The target is cell division cycle protein 23-like protein: MAHLAHKAVQINKYRPETCCVIGNYYSIRGEHQKAILYFQRALKLNPKYLSAWTLMGHEFMELKNTNAAIQSYRQAVEVNRRDFRAWYGLGQAYEIIKMPFYGLHYYKIATQLRPYDSRMLLLLVKHMRNSIKSLMQ

The starting binder is a nanobody: QVQLQESGGGLVQAGGSLRLSCAASGISLINSRLAWYRQTPGKQRERIAIIYPFGLDLYVDSVKGRFTISRDDAKNTMYLQMNSLIPEDTAVYYCNLRNLLPPPSEEFWGRGTQVTVSS

The predicted pose of the binder on its target:
């Protein structure tokens, strides 16, 4: 990544792809603020660059900035409503902020996009049980 | 109590392959971000592969294209498939789990498994 990231910058630092390559380099190193900086640059160049919003959401989750993660995932699904990873991220983020019925809604959408993924179904059932427990309190 | 147990390490000749496994008990992997780290003597432990729930996987350049992280949530196990091994891959490999749901930020480590690649 370091060598490839440097070559990508030398070739074309004004492409969204290049910015995401650099962002991913910092992400795997655990340098989340730097990763976000480069994903933001990718989005300035192309606000509809599909994966950059979802990638930023993941970085904000690592920083425990759940509100910023929600905003990033919401932009991701606005750009591509079939981005099941962003819908799943919204589900997780709303669970963290203690709003499980919003989380359930988003997990249902992610499951509808991947209906044959047994892991999604198991997650949905587990979340429904947790939401029922929360309601009964 | 949460336990992570690596297996599959050993001695292999350059150009060969190994598959590392990390079996988890006491916690479900399905909601966890998982990673593999490696450490050579005298160096800091480095994260070489990461996988999020339901998808996104990232790799450092030195292993990209040769290593593949994967998960089998039904077996509660994650894997690292290591192909085209070179002597520079010799290290202790650690599996790592970070729970993404409340209570947040619990992180767990395996004991490590030695991988040795002979020239």

The site is largely helical. In the starting complex, the binder's CDR2 loop sets Y52 against target H58 and F54 among target Y88, R119, M120 and L123. Binder R33, Y52 and R98 converge on target E62, CDR3 reaches target Q92, E95 and I96, and the framework covers target I28. Residues are numbered sequentially along each chain, without an antibody numbering scheme. All structures and outcomes are computed, and none has been confirmed by experiment. Each candidate is compared with the reference, the best design so far, from which it is made.

The first candidate carries S32A and P103I, and predicted binding is essentially unchanged. CDR1 position 32 has no steady contact with either side chain. In CDR3, I103 gains a contact with target I96, but the pair brings no net benefit and is not kept.

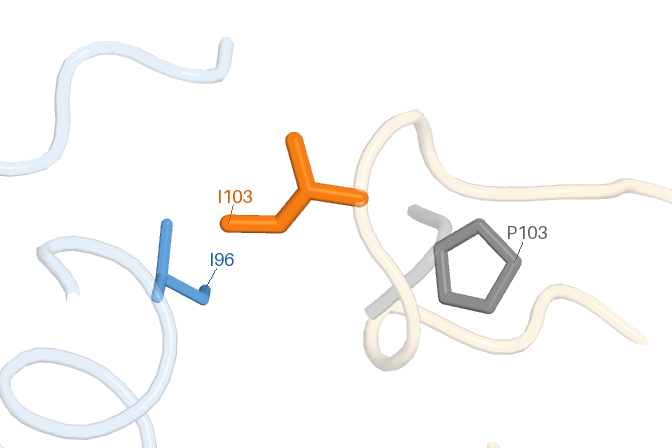
P103I beside target I96, with the old side chain gray, the new one orange and the target blue. These views use one predicted model apiece and draw its polar contacts as dashes; the discussion ignores those that don't recur across predictions.

Y52G with P102Y reduces predicted binding. Glycine removes the ring that meets target H58 and the hydroxyl that hydrogen bonds to target E62, while tyrosine replaces a rigid CDR3 proline lying against target I96. The candidate cannot be placed reliably, and either change could be responsible.

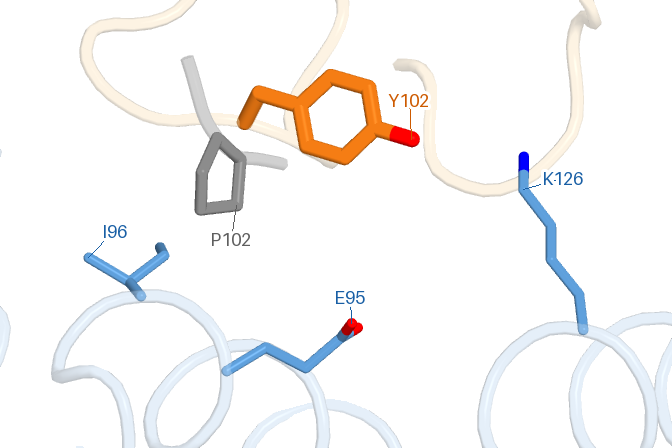
P102Y laid onto the reference pose, with target E95, I96 and K126.

The combination of Y52F, F54Y and L100F is computed to be unfavorable. Position 52 loses its hydroxyl for target E62, position 54 gains one in partly nonpolar surroundings, and CDR3 position 100 grows where leucine only grazes target Q92 and I96. Modest as these changes look, no dependable pose emerges.

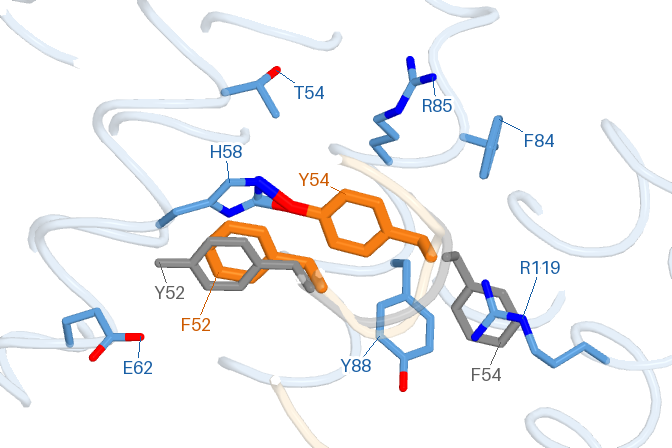
F54Y and Y52F, with target H58, E62, R85, Y88 and R119.

With L58N and L100F, predicted binding is reduced. Binder L58, in CDR2, rests against target N24, and a polar asparagine may replace that packing poorly. The new contacts are uncertain, however, and the phenylalanine at position 100 may share the cost.

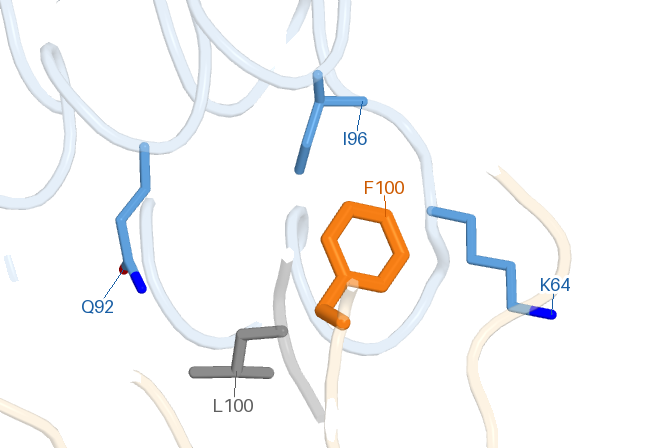
L100F laid onto the reference pose, with target K64, Q92 and I96.

N31D, R98G and S105T together are computed to be unfavorable. In the reference, CDR1 residue N31 hydrogen bonds to target Y88, while in CDR3 R98 forms a salt bridge with target E62 and S105 brushes target K64. Losing the bridge is a plausible cause, though the new pose is too uncertain to confirm it.

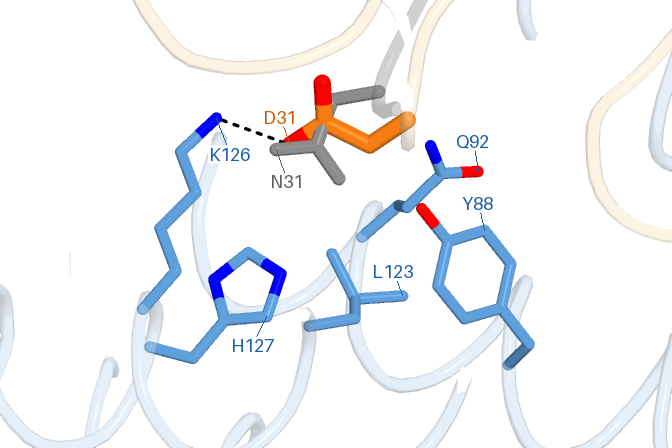
N31D, with target Y88, Q92, L123, K126 and H127.

Pairing L56I with L58F reduces predicted binding. These CDR2 leucines contact target L55 and N24, respectively. Both replacements remain hydrophobic, which suggests a problem of shape: isoleucine branches nearer the backbone, and phenylalanine is bulkier. No reliable placement is available to test this idea.

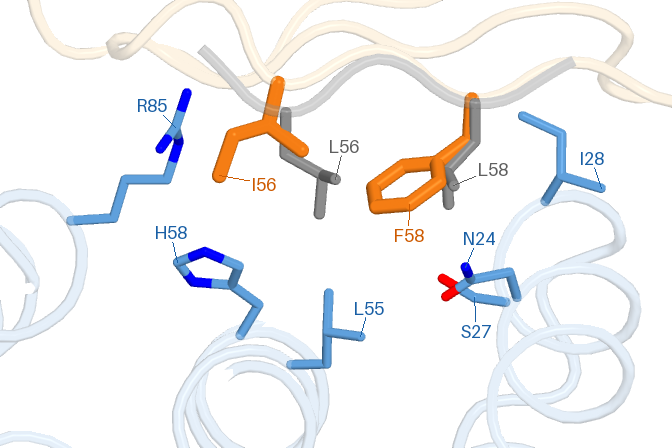
L58F and L56I, with target N24, S27, I28, L55, H58 and R85.

For F54G, R98S and L100F, predicted binding is about unchanged. The nanobody, however, adopts a different pose, without the aromatic packing of F54 or the salt bridge of R98. The G54 backbone hydrogen bonds to target Q40, S98 grazes target Q71, and F100 lies against target Q71 and R74 with a backbone hydrogen bond to target Y94. This says little about tolerance in the original pose, and the reference stays.

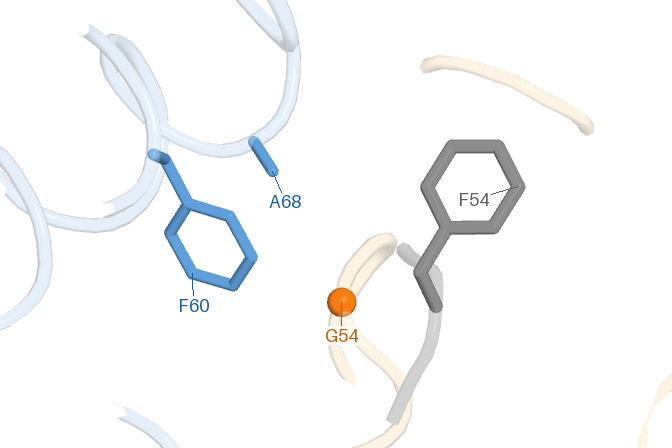
F54G, with the old binder laid onto the new pose and target F60 and A68 drawn.

I50D plus S105R is computed to be unfavorable. Aspartate puts a charge where CDR2 residue I50 meets the nonpolar target I28, and arginine brings a positive charge near target K64. The cost of burying a charge and like-charge repulsion are both possible explanations, but the pose is unresolved.

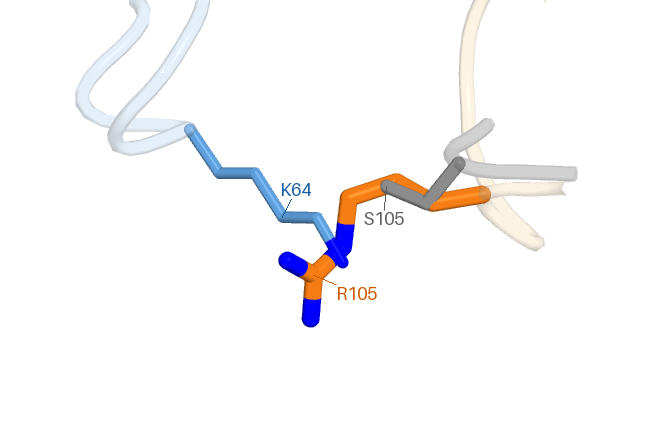
S105R laid onto the reference pose, with target K64.

When N31V accompanies L101W, predicted binding is reduced. Valine's side chain cannot reproduce the hydrogen bond to target Y88, and tryptophan may be too large where CDR3 residue L101 meets target Q92 and E95. The candidate finds no convincing placement.

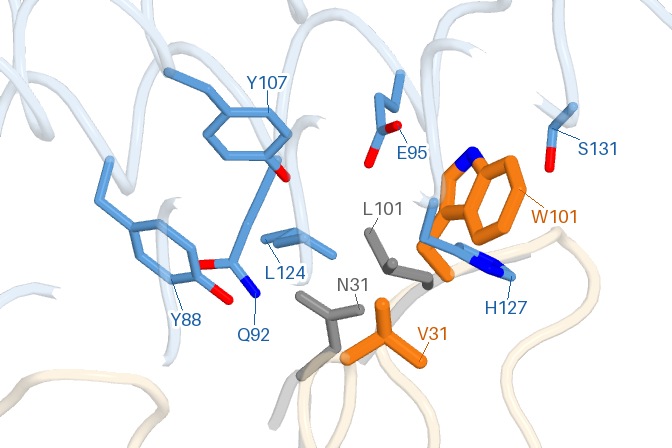
L101W and N31V, with target Y88, Q92, E95 and H127.

With F54D, L100M and S105N, predicted binding is greatly improved. D54 gives up the phenylalanine's contacts with target M120 and L123 but stays against Y88, and it forms a salt bridge with target R85 and a hydrogen bond to target H58. A spot that held an aromatic ring thus appears well suited to a carboxylate. M100 makes only slight contacts, whereas N105 now rests against target K64. Elsewhere, binder Y52 adds packing against target E62, and binder L56 leaves target L55. The aspartate offers the clearest rationale, although its effect is not isolated. All three mutations enter the new reference.

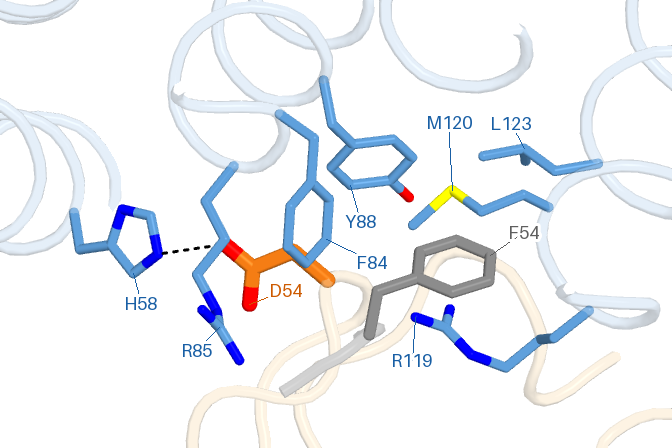
F54D, with target H58, R85, Y88, R119, M120 and L123.

Y52R with the reversion M100L leaves predicted binding effectively unchanged. Arginine keeps the tyrosine's contact with target H58, adds a hydrogen bond to it, and engages target E62 through a salt bridge, so it seems to do a comparable job. Position 100 remains peripheral. The reference retains Y52 and M100.

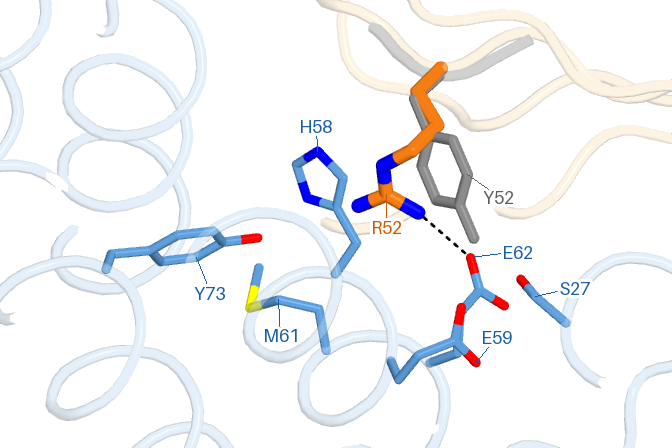
Y52R, with target H58, E59, M61 and E62.

The pair I30W and Y52M is computed to be strongly unfavorable. In the current reference, CDR1 residue I30 fits against target L122, L123 and K126, where tryptophan may crowd the helix. Methionine, unlike tyrosine or arginine, cannot donate a side-chain hydrogen bond to target E62. The resulting arrangement is uncertain.

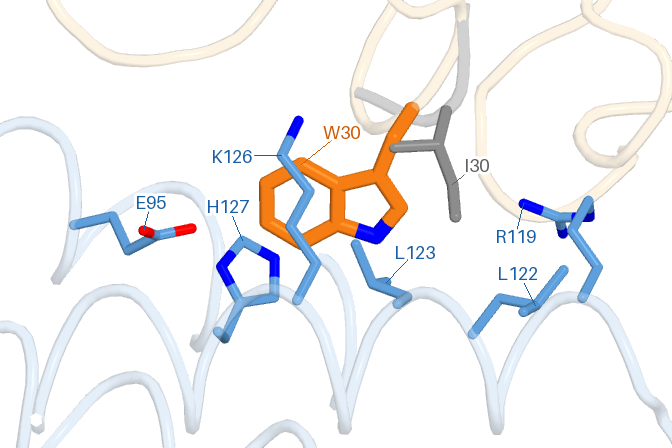
I30W laid onto the reference pose, with target L122, L123, K126 and H127.

Introducing N99D and P102A into CDR3 improves predicted binding. N99 has no steady contact, and D99 lightly touches target K64, whose charge it complements. A102 trades the proline's contact with target I96 for a backbone hydrogen bond to K64. Binder M100 also gains a backbone hydrogen bond to that lysine, P104 settles against it, and L101 picks up target I96. Removing proline frees a backbone NH and may let the loop rearrange. Both mutations are carried forward.

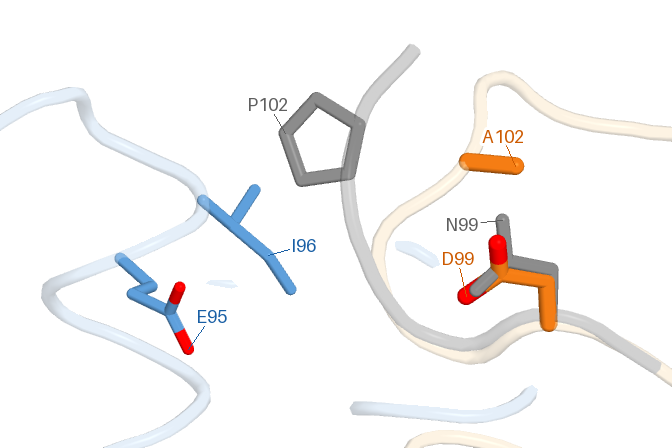
P102A and N99D, with target E95 and I96.

I30F combined with L56E sharply reduces predicted binding. A large ring again replaces the isoleucine beside target L122, L123 and K126. Binder L56 now lies against target H58 and R85, and glutamate, despite the nearby arginine, might lose that packing or repel binder D54. Without a trustworthy pose, these remain conjectures.

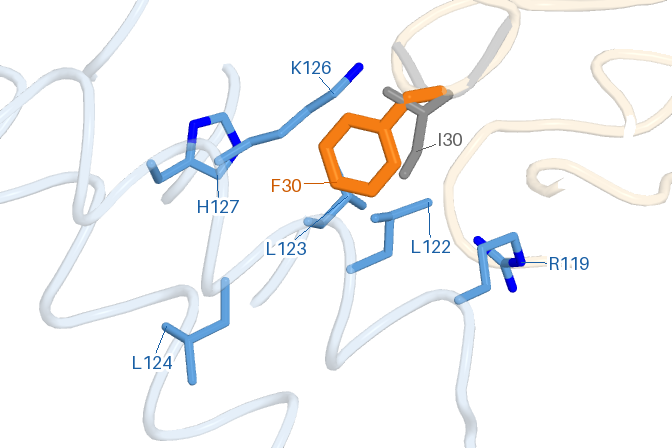
I30F laid onto the reference pose, with target L122, L123, K126 and H127.

A candidate bearing S28T, D54A and R98K is computed to be strongly unfavorable. In CDR1, T28 turns a slight contact with target K126 into a hydrogen bond, and K98 preserves the bridge to target E62. A54 still touches target R85 and Y88 but loses the salt bridge to R85 and the hydrogen bond to H58. This points toward the missing carboxylate, although the packing of binder Y52 against target E62 and the backbone bond of binder M100 to target K64 also disappear.

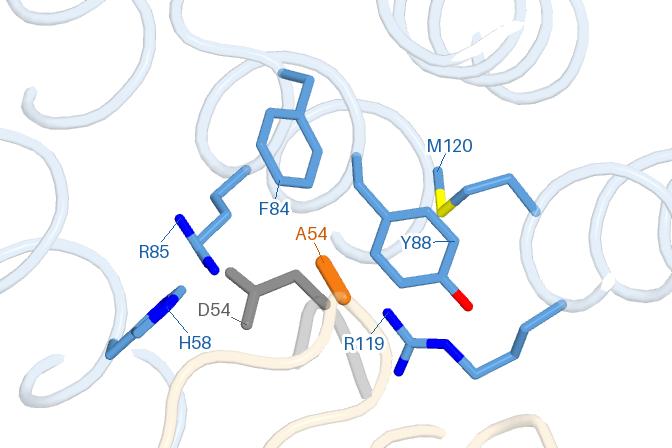
D54A, with target H58, R85, Y88 and R119.

Y59K together with P104E is computed to be favorable. The local contacts do not explain why: CDR2 position 59 only skims target I28 before and after, and E104 touches target K64 less than the proline does, though their charges are opposite. Farther away, binder I30 exchanges target L122 for H127, and framework D73 shifts its packing from target R119 to L123 and gains a backbone hydrogen bond to target K126. Both mutations are kept.

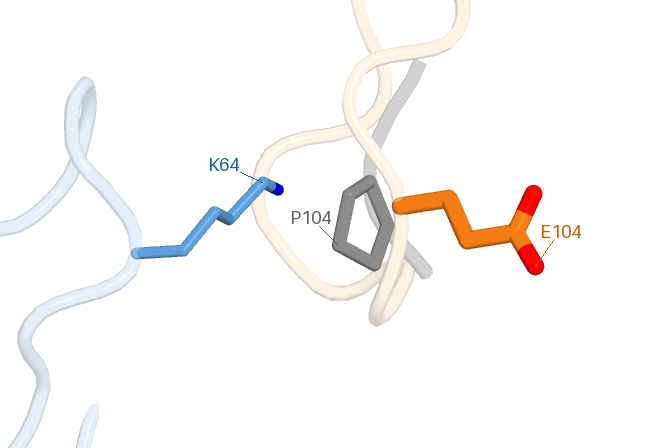
P104E, with target K64.

The best design overall carries F54D, Y59K, N99D, L100M, P102A, P104E and S105N, and its predicted binding is greatly improved over the start: QVQLQESGGGLVQAGGSLRLSCAASGISLINSRLAWYRQTPGKQRERIAIIYPDGLDLKVDSVKGRFTISRDDAKNTMYLQMNSLIPEDTAVYYCNLRDMLAPENEEFWGRGTQVTVSS

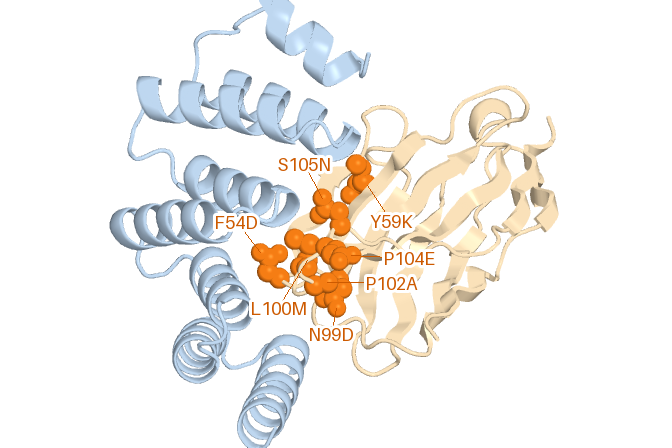
The whole final complex, with the target pale blue, the binder pale orange and the side chains that differ from the start as orange spheres.

Against this target, the predictions favor a polar, charge-matched center. Aspartate at binder position 54 serves target R85 and H58, while binder R33, R98 and a hydrogen bond donor at position 52, either tyrosine or arginine, surround target E62. They also favor a CDR3 whose backbone can hydrogen bond to target K64, as seen with D99, M100 and A102, with N105 alongside.

Around this center, the modelled interface rests on medium-sized aliphatic side chains: binder I30 against target L123, K126 and H127, L56 against target R85, L58 against target N24, V60 against target I28, and L101 against target Q92, E95 and I96. Framework R47 and D73 add polar links to the target backbone at S27 and I28 and to target R119, respectively. The predictions argue against large aromatics at binder positions 30, 58 and 101, a side chain at 52 that cannot hydrogen bond to target E62, alanine at 54, acids at 50 or 56, and arginine at 105. Because every candidate combines mutations, each of these preferences is an inference from changes made together.